The binder covers a patch of gamma-hexachlorocyclohexane dehydrochlorinase where a helical stretch lies beside several strands. The helix and strands present mostly nonpolar side chains, while the adjoining loops add acidic groups, and exposed backbone offers partners for hydrogen bonds.

Target sequence: MSDLDRLASRAAIQDLYSDKLIAVDKRQEGRLASIWWDDAEWTIEGIGTYKGPEGALDLANNVLWPMFHECIHYGTNLRLEFVSADKVNGIGDVLLLGNLVEGNQSILIAAVFTDEYERRDGVWKFSKRNACTNYFTPLAGIHFAPPGIHFAPSGA

Starting binder, a helical miniprotein of 89 residues: GAEEIVKKAIEVLEELAEKEEIPKHKRAMLKIIAHMLKKGLARGADMSGMADFVEVGYTQVKGIKDKEVEKLRKKLKKLLDELEEELNK

Here is the predicted structure of the unmutated complex.
Amino acid sequence: MSDLDRLASRAAIQDLYSDKLIAVDKRQEGRLASIWWDDAEWTIEGIGTYKGPEGALDLANNVLWPMFHECIHYGTNLRLEFVSADKVNGIGDVLLLGNLVEGNQSILIAAVFTDEYERRDGVWKFSKRNACTNYFTPLAGIHFAPPGIHFAPSGA
Amino acid sequence: GAEEIVKKAIEVLEELAEKEEIPKHKRAMLKIIAHMLKKGLARGADMSGMADFVEVGYTQVKGIKDKEVEKLRKKLKKLLDELEEELNK
């Protein structure tokens, strides 16, 4: 694996890390489906495991998107370890500010992502994500929800 | 004490999380809350913070019109009130 290939691969994986968060927050079904291998597993500890693009869309449409009026993920501290030229392990932190539909309750979540990424036919995607929530609290304060046009569900 | 009340609240939350009359995303939130309460008990977490989690769970099931859900919701409200009283001495 050349230095150039390693740098390009790190950049592609950093985009995947951000793309998953953005796709969930902006309700972008196509982007969310595109970042997972067919055999990938996305586990949310305490809830369950979802497989491939279809599983990711099931989780989003039936759990995450109905749960929130709005959520914003801030992913940071992503560390990557090349296991091989085509396989990378990742660990990163995420902070989520969300506003629950029920009760109009704002919340803060801090979690850790433990990830696996694989390159197949020159393309990097998630092969595994484990999300472990380490902090969850209701927030006091004023939530200024943006106009609905920013957070309309896909196909609204 | 407070720990026993939280254990009972976890049981009610887990039972609510299995009721198909509750929308899937609310059942998922109830599962998350029960999981976090179990972690909190195992790690000796602050009981005031756990009361906040129970309250979020209770809010998820307010307004659901089903006899079994209403029974469990009322039980959860009683446990939340007992927990808050216990924490205030």
């Amino acid at each position: 694996m050349s230095d150039l290939d390693r740098l390009a691969s790190r950049a592609a994986i950093q985009d995947l890390y951000s793309d998953k968060l953005i796709a969930v927050d902006k309700r972008q079904e196509g982007r969310l489906a595109s970042i997972w291998w067919d055999d990938a597993e996305w586990t949310i500890e305490g809830i369950g495991t979802y497989k491939g693009p279809e599983g990711a869309l099931d989780l989003a449409n039936n759990v995450l998107w109905p749960m929130f009026h709005e959520c914003i993920h801030y992913g940071t501290n992503l560390r990557l370890e090349f296991v091989s030229a085509d396989k990378v392990n990742g660990i990163g932190d995420v902070l989520l500010l969300g506003n629950l539909v029920e009760g109009n309750q704002s919340i803060l979540i801090a979690a850790v992502f433990t990830d696996e990424y694989e390159r197949r036919d020159g393309v990097w995607k998630f092969s595994k994500r484990n999300a472990c929530t380490n902090y969850f609290t209701p927030l006091a304060g004023i939530h200024f929800a943006p106009p609905g046009i920013h957070f309309a569900p896909s196909g609204a | 004490g407070a720990e026993e009340i939280v254990k009972k609240a976890i049981e009610v939350l887990e039972e609510l999380a299995e009721k198909e009359e509750i929308p899937k995303h609310k059942r998922a939130m109830l599962k998350i809350i029960a999981h976090m309460l179990k972690k909190g008990l195992a790690r000796g977490a602050d009981m005031s913070g756990m009361a906040d989690f129970v309250e979020v769970g209770y809010t998820q099931v307010k307004g659901i019109k089903d006899k079994e859900v209403e029974k469990l919701r009322k039980k959860l409200k009683k446990l939340l009130d007992e927990l808050e009283e216990e924490l205030n001495k």

The binder meets this surface with its second and third helices. On helix 2, K24 and K26 form salt bridges with target D58 and E102, respectively. Binder H25 rests on the target's helical stretch, M29, I32 and M36 lie against its strands, H35 meets a loop, and K39 hydrogen-bonds to the backbone of target T133. On helix 3, D52, F53 and V56 cover target F136 and P138, while T59 and Q60 lie against target E102. All structures and outcomes here are computed predictions, untested by experiment.

## Variant 1: H25S

The change H25S, in helix 2, leaves predicted binding about the same. Histidine lies against target V63, P66 and M67, and the much smaller serine touches the same residues. The imidazole ring therefore seems to supply nothing essential. The starting design remains the best design so far.

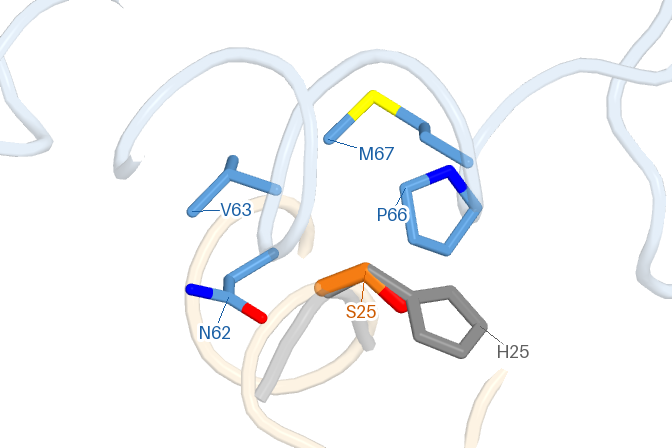
H25S is shown beside target N62, V63, P66 and M67, with the old side chain in gray, the new one in orange and target residues in blue. Here and below, any dashes link polar atoms that lie close in one sampled model; the description keeps to bonds found in a majority of the models.

## Variant 2: I32V

With I32V, further along helix 2, computed binding holds steady. Valine keeps the branched, nonpolar character of isoleucine with one carbon fewer, and it still reaches target I47 and F136. Trimming the side chain brings no evident cost or benefit, and the change is not kept.

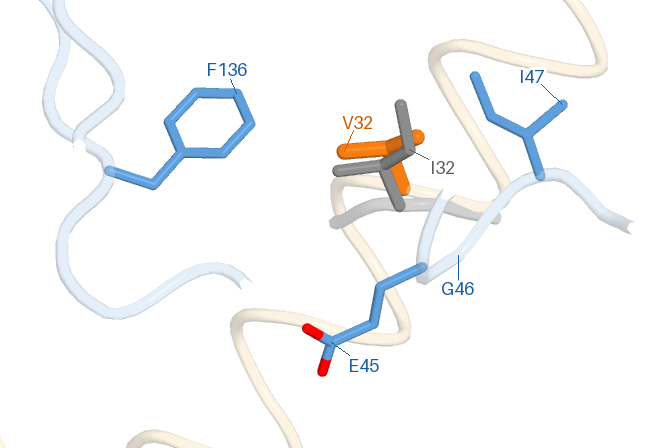
I32V is shown with target E45, G46, I47 and F136.

## Variant 3: I32F

Changing the same position to phenylalanine, I32F, gives a far better predicted binder. The ring keeps isoleucine's contacts with target I47 and F136 and extends to T133. The backbone of F32 also forms a hydrogen bond with that of target G46, and neighboring binder K31 forms one with the backbone of target I47. Meanwhile, binder H25 loses touch with target M67, and binder M29 with target F136.

A side chain cannot itself make a bond between two backbones, so the larger ring probably both fills space over the strands and helps the helix settle into a more favorable position. This variant becomes the best design so far.

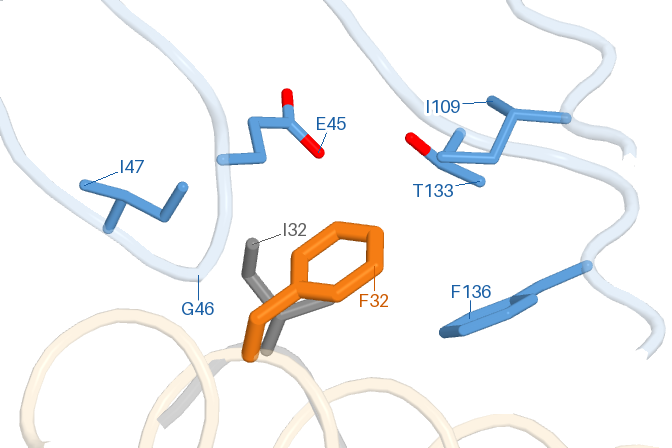
I32F is shown among target E45, G46, I47, I109, T133 and F136.

## Variant 4: H35Q

H35Q, a turn further along helix 2, scores level with the best design so far. Histidine touches target loop residues E45 and G46, whereas glutamine touches only G46. Elsewhere, binder H25, I33 and M36 pick up contacts with target M67, F136 and E45, respectively. These additions bring no net gain, a reminder that more contacts need not mean a better interface. H35 stays.

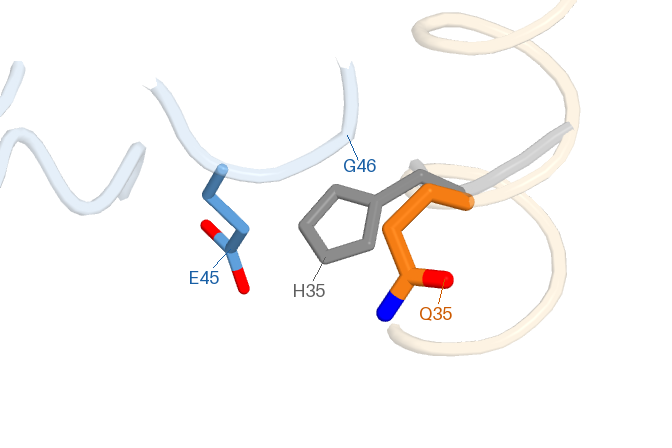
H35Q is shown next to target E45 and G46.

## Variant 5: E68D

Predicted binding is essentially unchanged by E68D. The position lies on helix 4, where neither acid makes lasting contact with the target, so shortening the side chain while keeping its charge would be expected to matter little. Binder V56 gains a contact with target P138, with no obvious link to the change. E68 is retained.

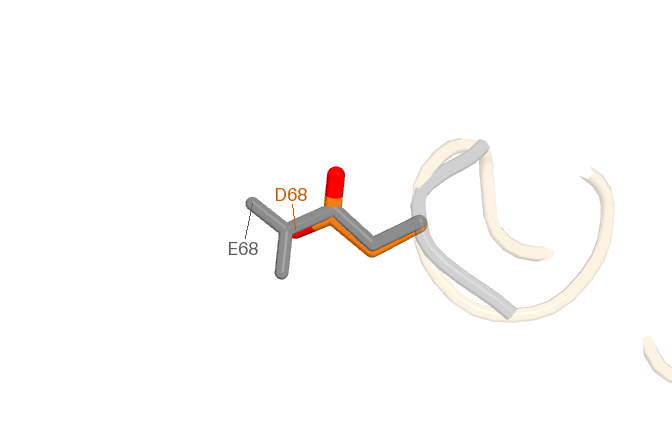
E68D is shown with no target residue near enough to be drawn.

## Variant 6: Q60K

Computed binding goes down sharply with Q60K, in helix 3. Glutamine lies against target E102, and lysine does too, but it forms no salt bridge despite its opposite charge. Binder K26 and T59 both lose their packing against E102.

Because K26 already pairs with this glutamate, a second positive side chain may disturb an arrangement that is already satisfied. A nearby acid is not sufficient reason to add a base. The change is dropped.

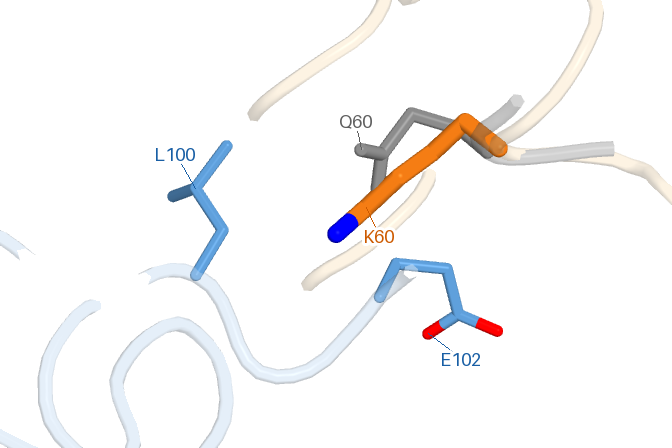
Q60K is shown with target L100 and E102.

## Variant 7: M36R

M36R, in helix 2, makes little difference to predicted binding. Methionine lies against target T133 and F136, whereas arginine forms a salt bridge with target E45 and a hydrogen bond to the backbone of T133. Binder K39 loses its own bond to that backbone. Binder F32 exchanges packing against target F136 for G46, and binder V56 picks up F136. The new interactions appear only to offset those displaced, and M36 stays.

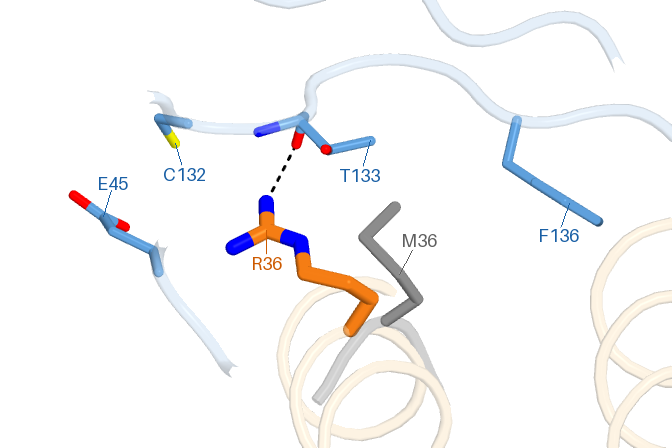
M36R is shown among target E45, C132, T133 and F136.

## Variant 8: T59I

The helix 3 variant T59I scores about the same as the best design so far. Both side chains branch at the beta carbon, and both rest against target E102. Neither threonine's hydroxyl nor isoleucine's extra nonpolar bulk seems to matter much beside this charged loop residue. The change is not carried forward.

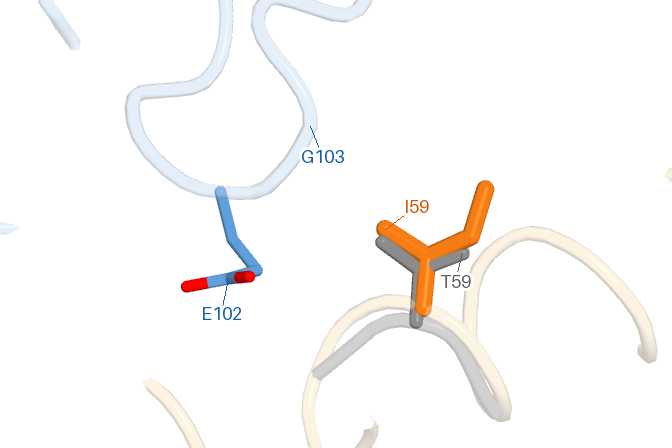
T59I is shown beside target E102 and G103.

## Variant 9: M29R

M29R, in helix 2, produces a far poorer predicted binder. Methionine nestles against target M67 and L100, both nonpolar. The prediction cannot place the arginine reliably, so its contacts are unknown. A plausible explanation is that its charged group would have to shed water to occupy a site that offers little in return. M29 is kept.

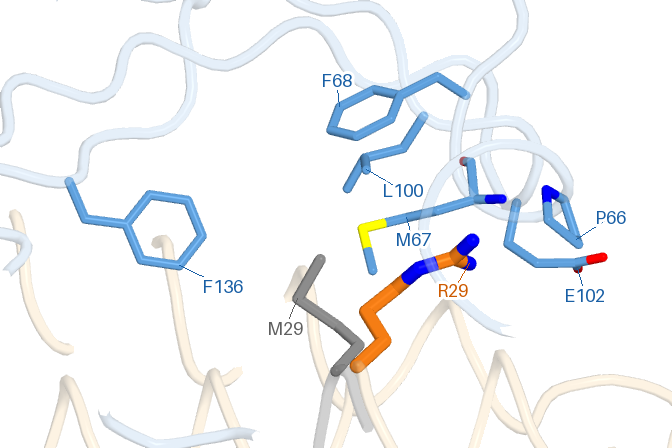
M29R is shown with target P66, M67, F68, L100, E102 and F136.

## Variant 10: V56I

Predicted binding is improved by V56I, in helix 3. Valine only grazes target L100 and P138, while isoleucine, one carbon longer, settles against the ring of target F136. The added length probably closes a small gap between nonpolar surfaces. The best design so far now carries I32F and V56I.

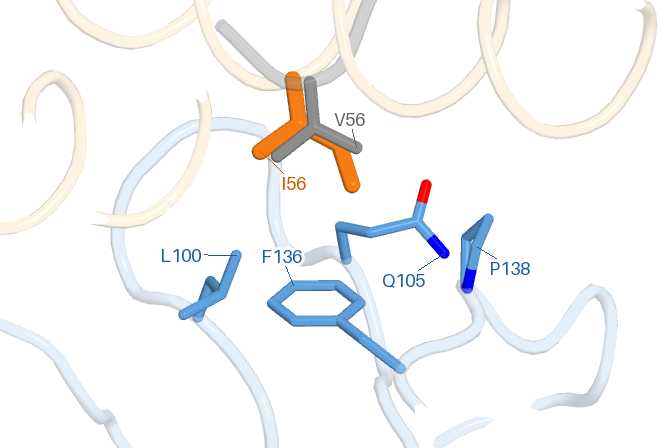
V56I is shown among target L100, Q105, F136 and P138.

## Variant 11: H25Y

With H25Y, computed binding stays about where it was. Histidine at this point touches target V63 and P66, and the larger tyrosine also reaches M67. Together with the serine result, this suggests that the position is fairly indifferent to the size of an uncharged side chain. H25 remains.

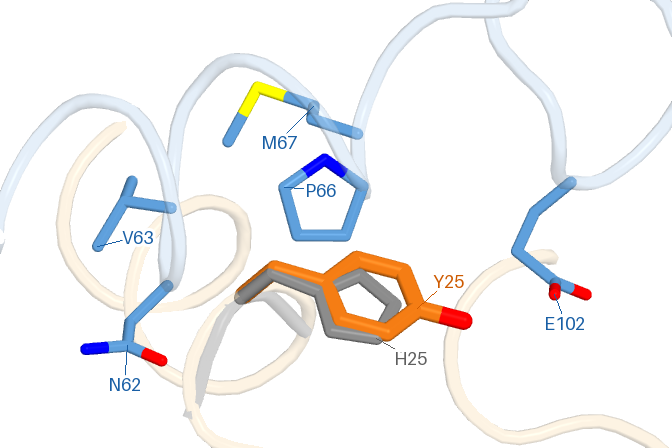
H25Y is shown with target N62, V63, P66, M67 and E102.

## Variant 12: H25K

Lysine at the same position, H25K, scores far below the best design so far. It keeps histidine's contact with target P66 and adds a hydrogen bond to that residue's backbone, but it no longer touches V63.

Histidine, serine and tyrosine all maintain the V63 contact, and all are largely uncharged. The penalty may thus come from uncovering V63, from placing a full charge against a nonpolar patch, or from both. The change is discarded.

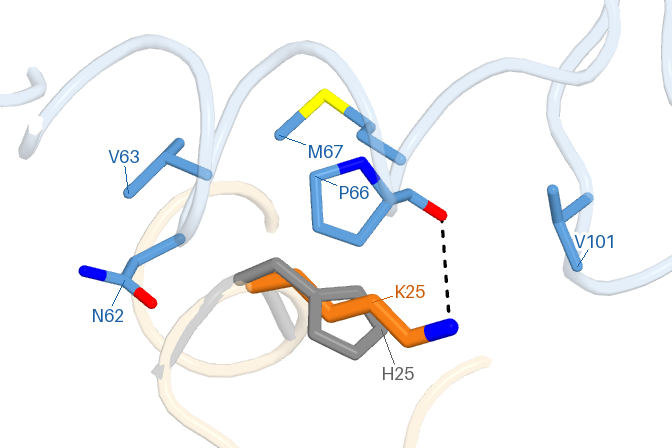
H25K is shown with target N62, V63, P66, M67 and V101.

## Variant 13: I56T

I56T reduces predicted binding. Isoleucine lies against target F136, but threonine merely brushes L100 and P138, and binder M36 also loses its contact with F136. Threonine is about the size of valine and falls short in the same way, which supports the idea that reach matters here. Its hydroxyl may also suit these nonpolar surroundings poorly. I56 stays.

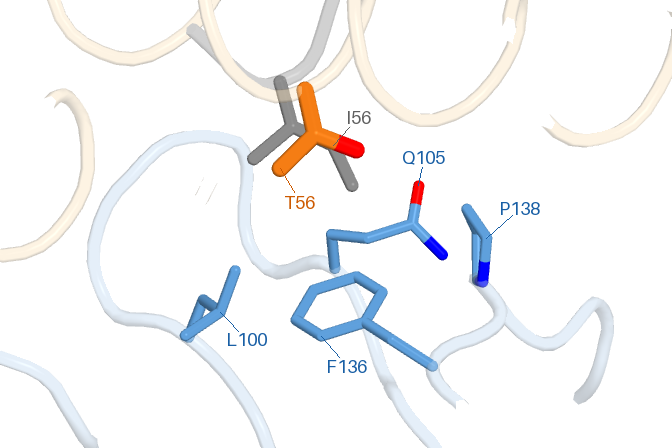
I56T is shown among target L100, Q105, F136 and P138.

## Variant 14: M29Q

Computed binding goes down with M29Q. Glutamine is close to methionine in length and still touches target M67, but it loses L100. Both a neutral amide and a charged arginine thus do worse than methionine, suggesting that this site needs nonpolar character as well as length. M29 is again retained.

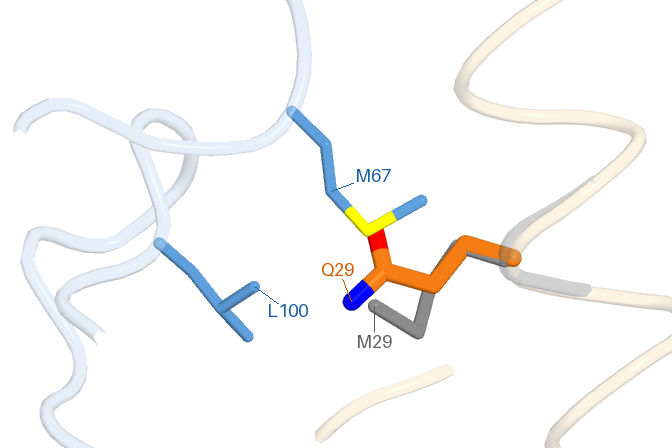
M29Q is shown beside target M67 and L100.

## Variant 15: F53I

F53I, in helix 3, yields a better predicted binder. Isoleucine touches target F136 just as phenylalanine does, and binder I33, on helix 2, now reaches F136 as well. The contacts of position 53 alone do not explain the gain, though the smaller side chain may let the two helices fit more closely around the target's ring. F53I joins I32F and V56I in the best design so far.

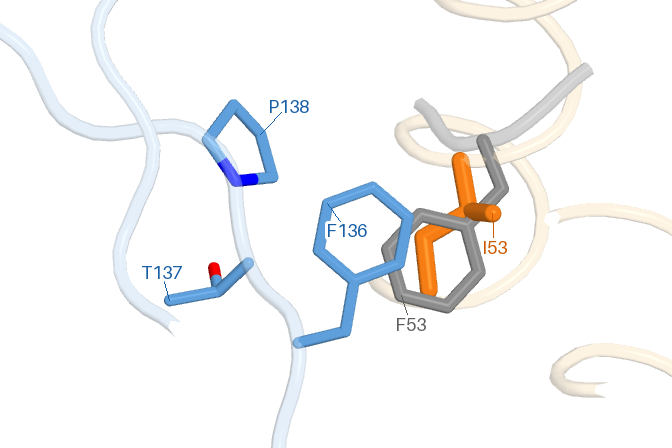
F53I is shown next to target F136, T137 and P138.

## Variant 16: Q60R

The Q60R variant scores below the best design so far. Arginine keeps glutamine's contact with target E102 and adds both a salt bridge and a hydrogen bond to that residue's backbone. Elsewhere, however, binder I33 loses its contact with target F136.

Salt bridges at a protein surface often gain little because they compete with water, and here the gain may not cover the lost packing. With or without a salt bridge, both positive replacements fare worse than glutamine, which is kept.

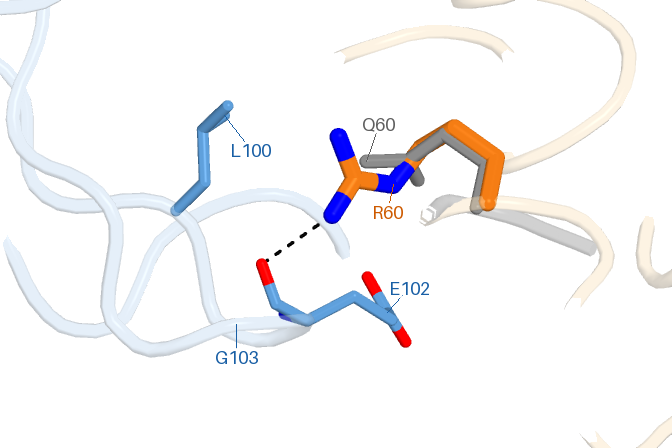
Q60R is shown with target L100, E102 and G103.

## Variant 17: H25Y

H25Y, now made in the design containing I53, again leaves predicted binding unchanged. As before, tyrosine adds target M67 to histidine's contacts with V63 and P66. The same result in two backgrounds suggests that reaching M67 from this position is worth little, and H25 stays.

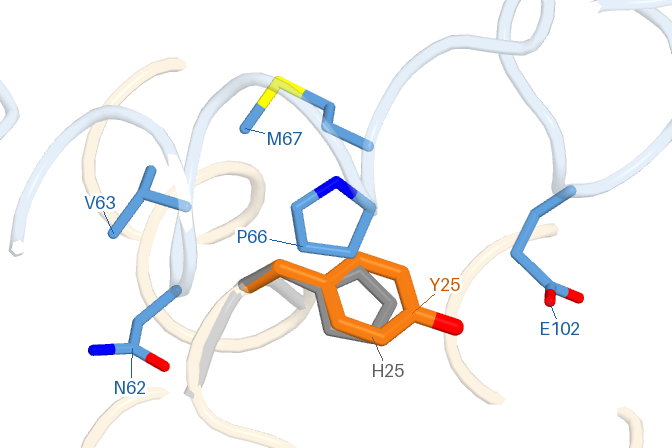
H25Y is shown beside target N62, V63, P66, M67 and E102.

## The resulting design

The best design overall carries I32F, F53I and V56I, and its predicted binding is far better than that of the start. Its interface is modelled with confidence. In it, binder F32 also touches target I109, and binder I56 lies against both F136 and P138.

Final sequence: GAEEIVKKAIEVLEELAEKEEIPKHKRAMLKFIAHMLKKGLARGADMSGMADIVEIGYTQVKGIKDKEVEKLRKKLKKLLDELEEELNK

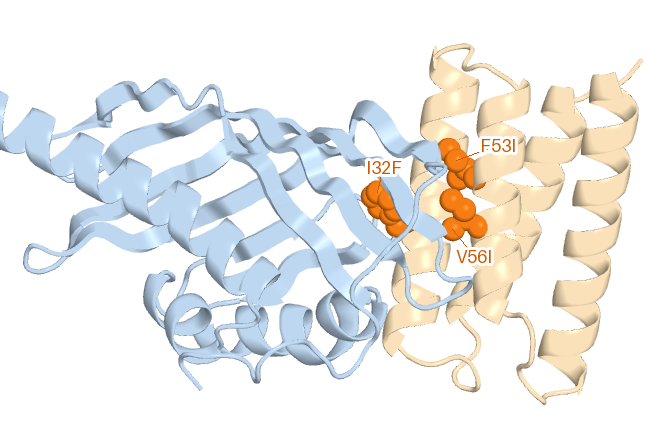
The whole final complex is shown with the target in pale blue, the binder in pale orange and the side chains that differ from the start as orange spheres.

The predictions favor a closely fitted nonpolar center around target F136, which binder F32, I33, M36, I53 and I56 all touch. The preferred size depends on the position. A large aromatic ring does best at 32, where it comes with hydrogen bonds to the target backbone at G46 and I47. Isoleucine is preferred to the bulkier phenylalanine at 53 and to the shorter valine or threonine at 56. Position 29 favors a nonpolar side chain such as methionine that spans target M67 and L100.

Around this center, the favored design keeps the salt bridges from binder K24 and K26 to target D58 and E102, a neutral glutamine at 60, and a largely uncharged residue at 25 that touches target V63. Binder positions 35, 36 and 59 accept the replacements tried without benefit. The predictions argue against polar side chains at 29 and 56, lysine at 25, and positive charge at 60, even where the change brings a new hydrogen bond or salt bridge.